Substitutions in a minibinder against a Hyphomicrobiales mobilization protein

The target is a mobilization protein from Hyphomicrobiales, possibly just one domain of it.

Target sequence: MASNKQQAERLRKQRERQKEYRDRLRAERKPTRDDVARVFLHFMIAKAMRSGNQDGMEKLIDMLLDGLAAQGFDKDASLDVIDDLIDRYTKRGGISDAKCI

Starting binder sequence: SLFAYLFKNAGSSSSFITLMAKMMNKLEEQLEASEKGDDDAFTPEEKKIARALLKLGEEILEEEIKKQ

All structures and outcomes here are computed predictions, and none has been checked by experiment.

Trial 1. The binder gets phenylalanine in place of Asn9, threonine in place of Met23 and isoleucine in place of Phe42. On the target, Asn9 (first helix) touches Phe73, Met23 (second helix) lies against Ala37, Phe40, Leu41 and Met44, and Phe42 (a loop) meets Phe43 and Lys47. Together the substitutions make predicted binding much weaker. No reliable bound arrangement emerges. Threonine may be too short and polar to replace methionine, but the three effects can't be separated.

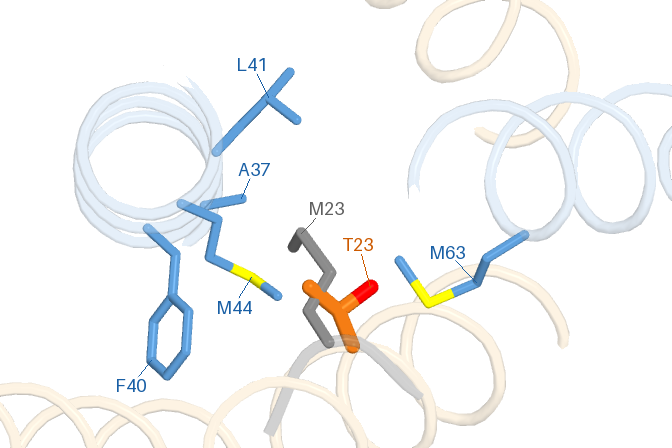
Threonine in place of Met23, overlaid on the earlier pose near target Ala37, Phe40, Leu41 and Met44, with the old side chain gray, the new one orange and target residues blue. Each close-up shows one of several predicted models, with close polar atoms joined by dashes; some don't hold up in repeat predictions, and the text doesn't count them.

Trial 2. Starting again from the original, we have glutamate in place of Phe3, alanine in place of Phe16 and methionine in place of Ile49. Phe3 covers target Asp34, Ala37 and Arg38, Phe16 covers Arg33 and Ala37, and Ile49, in the binder's third helix, touches target Phe43. If I had to sum up the prediction, it'd be far worse. The model can't place this binder with confidence. Removing two aromatic rings from the same patch is a plausible cause.

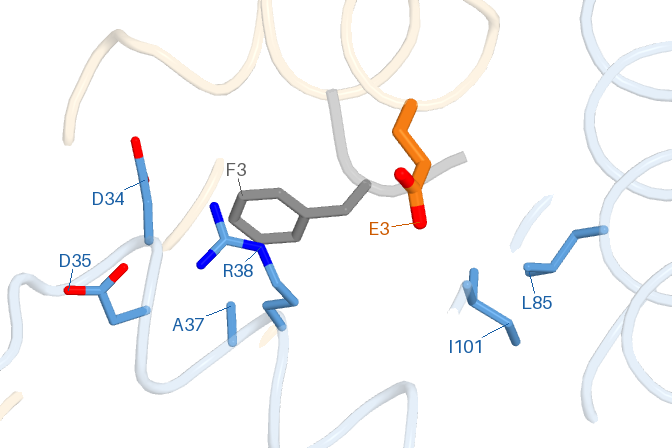
Glutamate in place of Phe3, overlaid on the earlier pose near target Asp34, Ala37 and Arg38.

Trial 3. Next come lysine in place of Ser15, tyrosine in place of Phe16 and isoleucine in place of Ala50. The old residues contact, respectively, the target's Gln71, its Arg33 and Ala37, and its Phe43. It would seem that this set leaves predicted affinity much lower, with no trustworthy pose. All three side chains grow, so crowding is possible, though I can't pin it on any one.

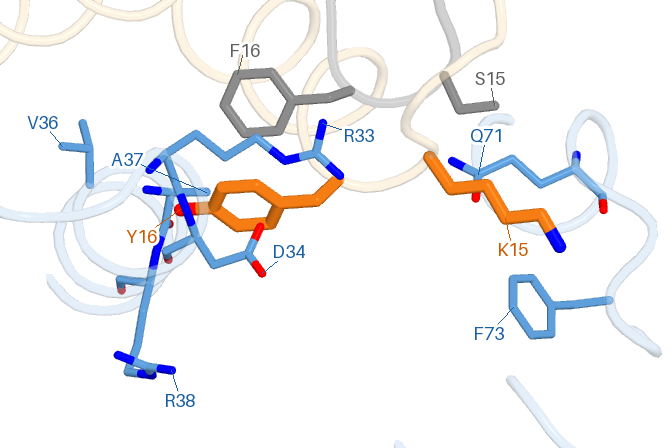
Lysine in place of Ser15 and tyrosine in place of Phe16, overlaid on the earlier pose near target Arg33, Ala37 and Gln71.

Trial 4. This one has proline in place of Ser15 and alanine in place of Glu62. Ser15 sits early in the second helix against target Gln71, while Glu62, in the third, has no lasting target contact. Quick pass on the pair: it seems to help predicted binding, and this becomes the working design. Pro15 keeps the Gln71 contact and Ala62 stays clear of the target. Binder Leu19 picks up target Met63 and Leu64, while binder Met23 loses Ala37. Proline is often tolerated in a helix's first turn and may settle this one, but alanine's contribution is unknown.

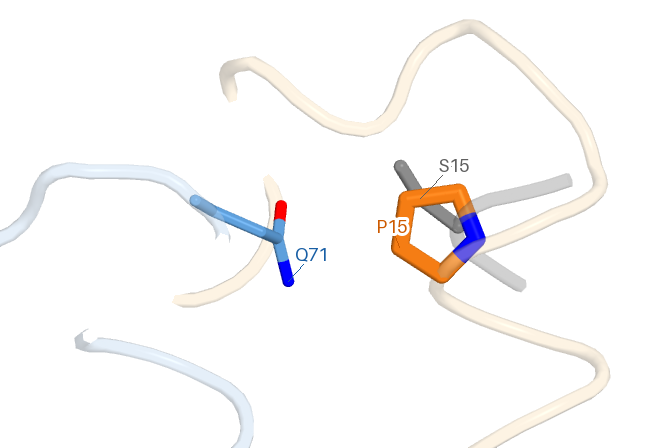
Proline in place of Ser15, beside target Gln71.

Trial 5. The working design now takes tyrosine in place of Leu6, isoleucine in place of Met24 and serine in place of Leu53. On the target, Leu6 touches Leu68, Met24 touches Phe40, and Leu53 spans Phe40 and Phe43. The combined change badly hurts modelled binding, and the complex becomes uncertain. A small, polar serine probably covers two aromatic rings poorly, although the other substitutions may matter too.

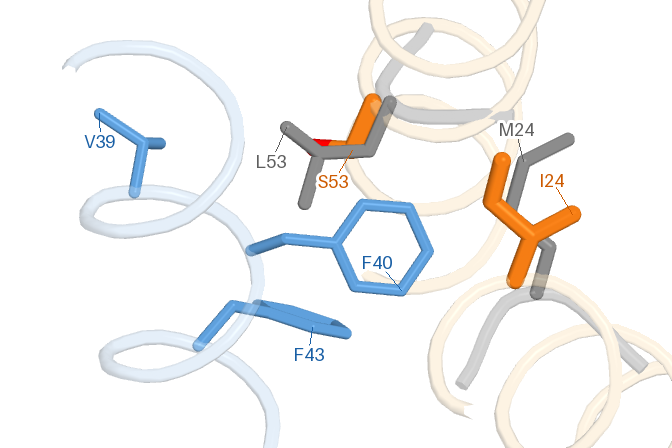
Serine in place of Leu53 and isoleucine in place of Met24, overlaid on the earlier pose near target Phe40 and Phe43.

Trial 6. Here it's valine in place of Met23, methionine in place of Leu56 and aspartate in place of Glu64. Met23 currently reaches target Phe40, Met44 and Met63, Leu56 rests on Val36, and Glu64 forms a salt bridge with Arg33. These substitutions make expected binding much weaker, leaving no dependable pose. Valine and aspartate are both shorter than what they replace, so lost reach is one possible explanation.

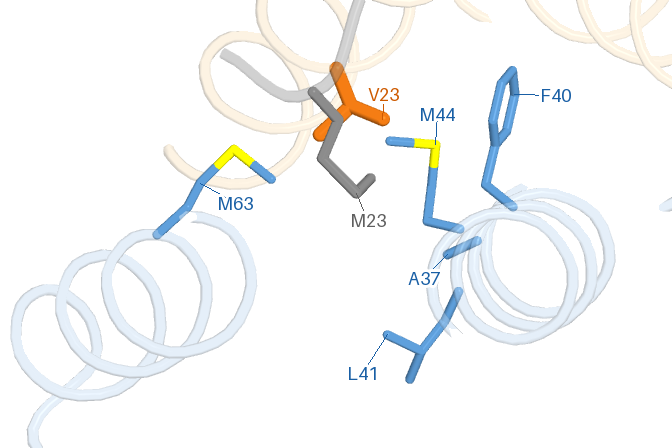
Valine in place of Met23, among target Phe40, Met44 and Met63.

Trial 7. The only substitution is methionine in place of Leu54, a third-helix residue that just grazes target Phe40. Summed up briefly, the prediction is much worse. The binder no longer finds a convincing position. So faint a contact doesn't explain that, though leucine may support the binder's own fold.

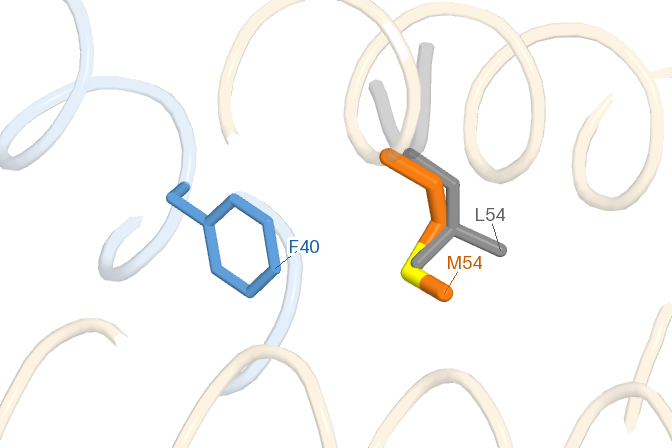
Methionine in place of Leu54, near target Phe40.

Trial 8. Now try lysine in place of Ser13, a loop residue in marginal contact with target Arg33. This appears to leave modelled affinity far lower. Lys13 makes no consistent target contact, binder Leu2 loses target Val81, and binder Phe3 loses Ala37 and Arg38. A positive charge near Arg33 or a disturbed loop could be responsible, but the contacts don't settle it.

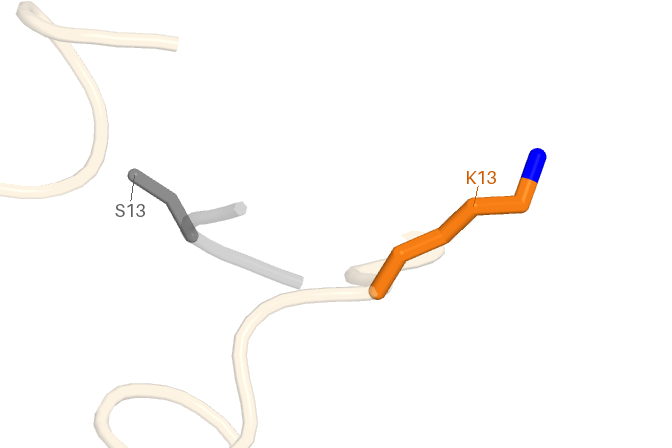
Lysine in place of Ser13, with the old binder overlaid on the new pose and no target residue near enough to draw.

Trial 9. This trial puts methionine in place of Lys22, which lies against target Met63 from the second helix. At a glance, it seems to hurt predicted binding. Met22 touches Met63 and Gly67, and the binder shifts. Its Leu19 gains target Leu68 and its Met23 regains Ala37, while its Leu2 and Phe3 lose the same contacts as in trial 8. A positive side chain may suit this spot better, given the target's acidic Asp66 nearby.

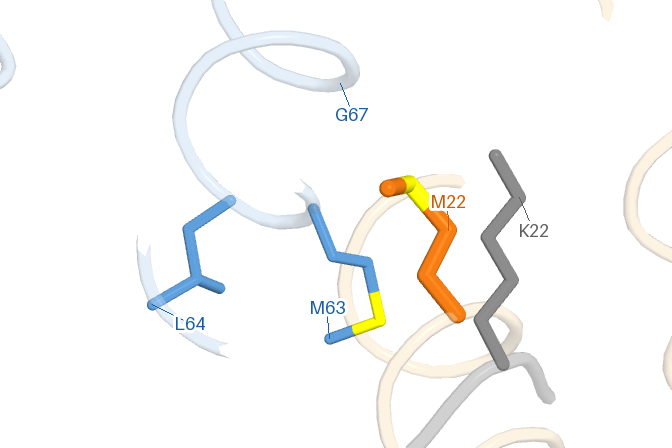
Methionine in place of Lys22, beside target Met63, Leu64 and Gly67.

Trial 10. We put tryptophan in place of both Phe16 and Glu46. Phe16 rests on target Arg33, and Glu46, in the third helix, touches target Phe43 and Lys47 and forms a salt bridge with Arg50. The double change severely hurts computed binding. There is no credible pose to inspect, but it removes a charge partner for Arg50 and adds two bulky rings, either of which could be costly.

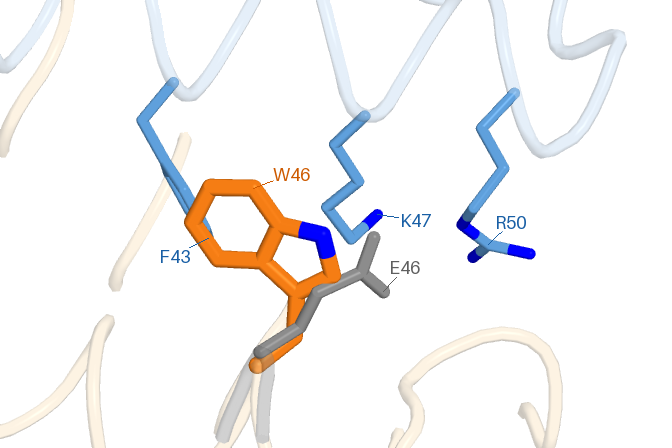
Tryptophan in place of Glu46, overlaid on the earlier pose near target Phe43, Lys47 and Arg50.

Trial 11. Here is glutamine in place of Met23, whose side chain sits among target Phe40, Met44 and Met63. That makes predicted binding much weaker, with no well-defined complex. Glutamine is about as long as methionine, so its polar amide is the likely problem in these greasy surroundings. With the threonine and valine variants, both confounded by other substitutions, this suggests the site needs both length and hydrophobicity.

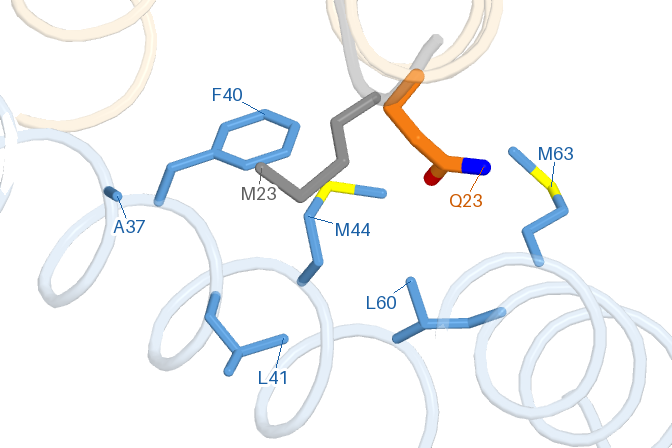
Glutamine in place of Met23, among target Phe40, Leu41, Met44 and Met63.

Trial 12. The substitutions are serine in place of Ala10 and phenylalanine in place of Ile49. Ala10 only brushes target Arg33, and Ile49 leans on target Phe43. In a word, the prediction is neutral, so the working design stays. Ser10 has no stable target contact, Phe49 reaches Val39 as well as Phe43, and binder Phe7 gains target Asp34. There seems to be room for a ring at 49, but the extra contacts bring the pair no clear benefit.

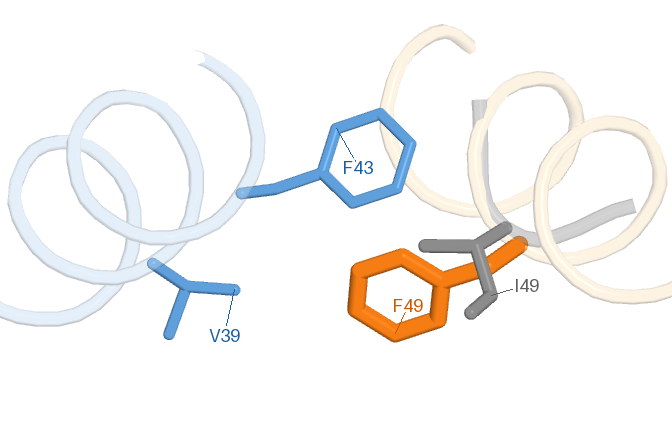
Phenylalanine in place of Ile49, against target Val39 and Phe43.

Trial 13. Next is methionine in place of Lys26, a second-helix residue touching target Met44. It would seem to leave predicted affinity higher, and it joins the working design. Met26 keeps Met44 and adds target Lys59, Leu60 and Met63, although binder Glu46 stops packing against Lys47. A flexible, uncharged side chain probably suits this largely hydrophobic patch, and it avoids putting a positive charge beside target Lys59.

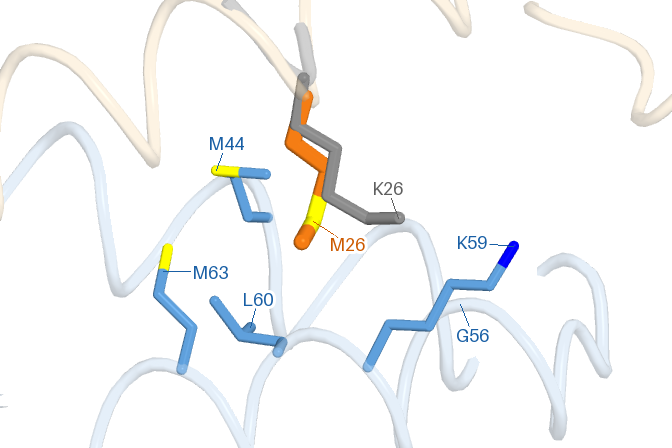
Methionine in place of Lys26, among target Met44, Lys59, Leu60 and Met63.

Trial 14. This variant has methionine in place of Phe42, the loop residue lying along target Lys47. On a quick read, it looks binding-neutral in the model, and it isn't kept. Met42 holds the same contact, while binder Gln30 gains a hydrogen bond to Lys47 and binder Glu46 packs against it again. Covering the lysine's carbon chain apparently doesn't require a ring.

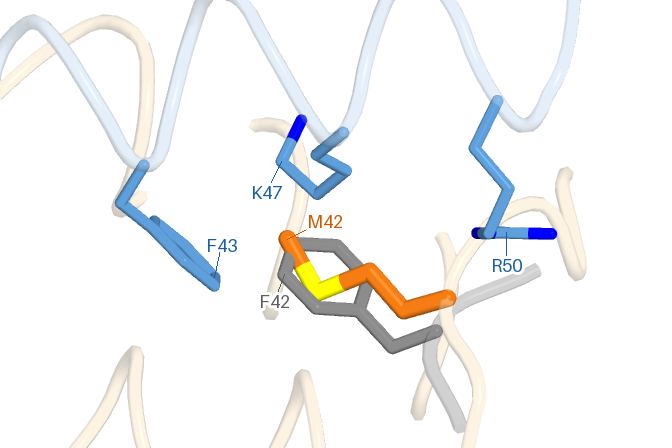
Methionine in place of Phe42, near target Phe43, Lys47 and Arg50.

Trial 15. Consider valine in place of Ile60, which meets target Arg33 and Val36 from the third helix. The change is about neutral for predicted binding, so isoleucine stays. Valine preserves both contacts, suggesting that isoleucine's extra carbon adds little.

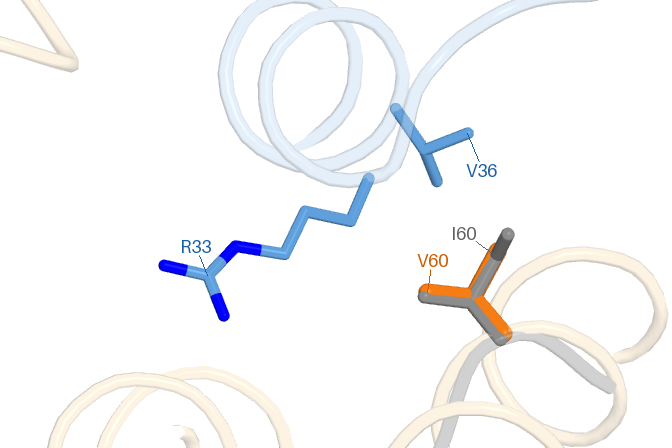
Valine in place of Ile60, against target Arg33 and Val36.

Trial 16. The binder takes glutamine in place of Ser13, arginine in place of Lys22 and tryptophan in place of Gln30. Ser13 skims target Arg33, Lys22 rests on Met63, and Gln30, in the second helix, only lightly meets Lys47, Asn53 and Gly56. The trio makes predicted binding stronger and becomes the working design. Gln13 has no persistent target contact. Arg22 keeps Met63 and adds a salt bridge to Asp66, and Trp30 spreads over target Met44, Ala48, Gly56 and Leu60. Binder Met23, Leu27 and Phe42 gain target Ala37, Met44 and Phe43, respectively, while binder Leu2, Leu19 and Met26 lose Val81, Leu64 and Met44. The small alanine and glycine likely leave room for the broad ring, but the ring and the salt bridge aren't tested separately.

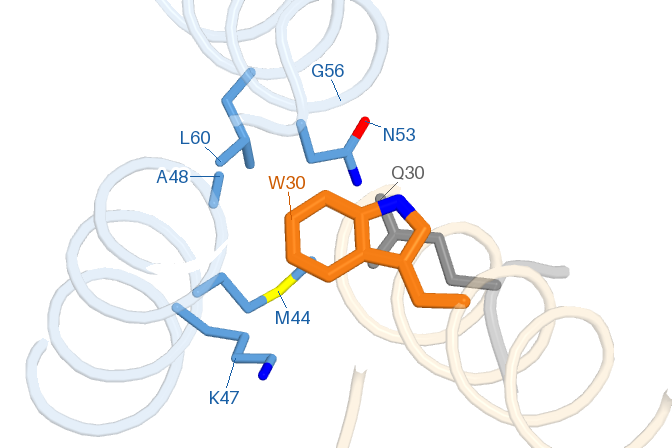
Tryptophan in place of Gln30, against target Met44, Ala48, Gly56 and Leu60.

Trial 17. Now come valine in place of Met26, leucine in place of Ile60 and glutamine in place of Glu64. Met26 contacts target Lys59, Leu60 and Met63, Ile60 contacts Arg33 and Val36, and Glu64 pairs with Arg33. My one-word summary of the prediction is worse. Val26 touches only Met44, Leu60 in the binder keeps isoleucine's contacts, and Gln64 offers Arg33 just a hydrogen bond. Binder Arg22 loses its bridge to Asp66. Binder Glu29 gains one to target Lys59, and binder Asp40 touches target Ser51, but these apparently don't offset the lost reach and charge pairing.

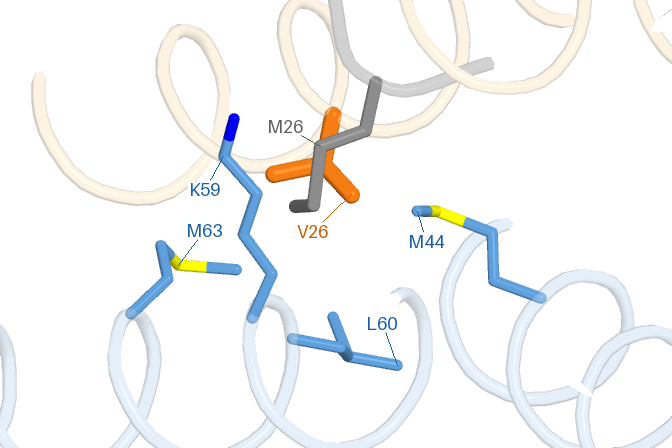
Valine in place of Met26, near target Met44, Lys59, Leu60 and Met63.

Trial 18. This time it's tyrosine in place of Met20, which rests on target Ala37 and Phe40 from the second helix. That appears to leave expected affinity lower. Tyr20 keeps both partners, but binder Met23 loses target Ala37 and binder Trp30 loses target Leu60, while binder Met26 and Glu46 gain Met44 and Phe43. The rigid ring may unsettle packing that flexible methionine accommodates.

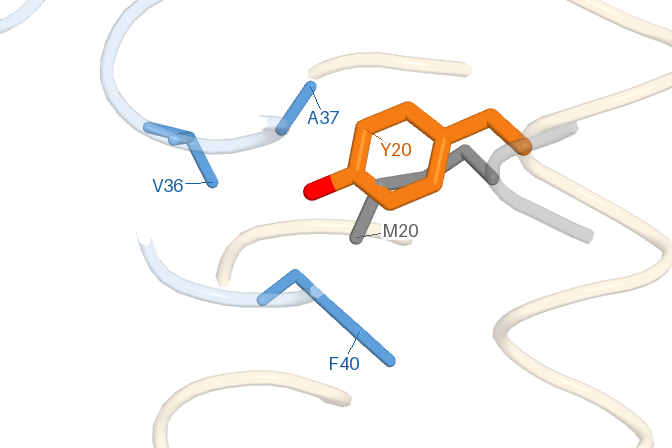
Tyrosine in place of Met20, near target Val36, Ala37 and Phe40.

Trial 19. Here we have lysine in place of Glu64, the salt-bridge partner of target Arg33. Quick pass: it seems to hurt predicted binding a great deal. Lys64 puts a positive charge close to Arg33, presumably turning attraction into repulsion. The aspartate and glutamine variants also fare poorly, though neither is tested alone.

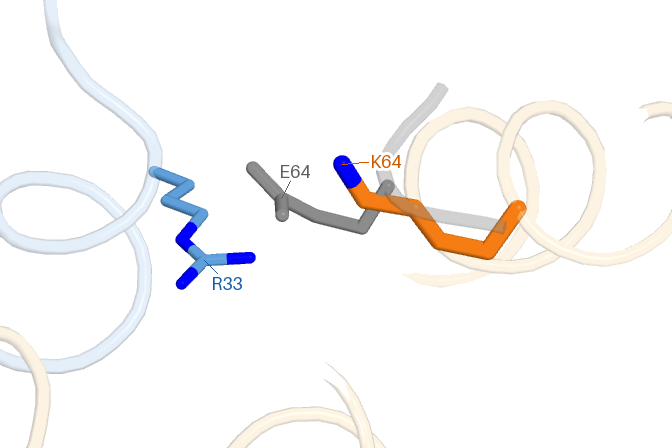
Lysine in place of Glu64, beside target Arg33.

The best design overall is the one from trial 16, predicted to bind far better than the start and with a confidently modelled interface. Its new residues are Gln13, Pro15, Arg22, Met26, Trp30 and Ala62.

Final binder sequence: SLFAYLFKNAGSQSPFITLMARMMNMLEEWLEASEKGDDDAFTPEEKKIARALLKLGEEILAEEIKKQ

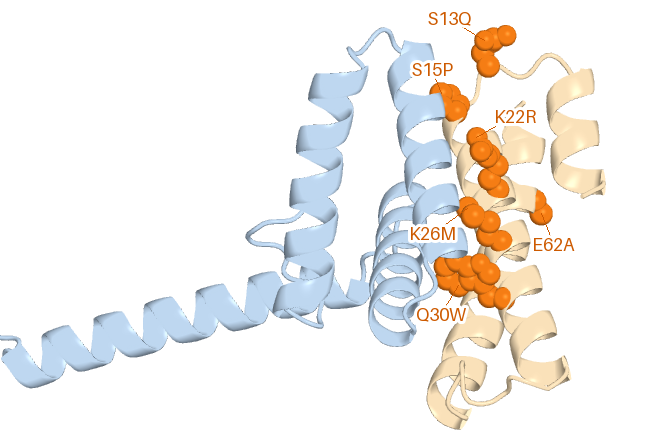
The whole final complex, with the target pale blue, the binder pale orange and side chains that differ from the start shown as orange spheres.

The predictions favor a binder whose second and third helices cover the target's hydrophobic surface around Phe40, Phe43, Met44, Leu60 and Met63. On the second helix, that means flexible methionines at 20, 23 and 26, with support from Phe16, Leu19, Met24 and Leu27. The best design also has a large ring at 30, over target Ala48 and Gly56. On the third helix, binder Ile49, Ala50 and Leu53 cover target Phe43, and binder Leu56 and Ile60 cover target Val36. Binder positions 42, 49 and 60 appear to accept some hydrophobic alternatives.

Around that core, the predictions favor complementary charges: binder Glu64 for target Arg33, Glu46 for target Lys47 and Arg50, and Arg22 for target Asp66. In the binder, they argue against a polar side chain at 23, lysine at 13 or 64, tyrosine at 20, and methionine at 22 or 54. Shortening the side chains at 23 and 26 also looks risky, although that evidence comes only from combined substitutions.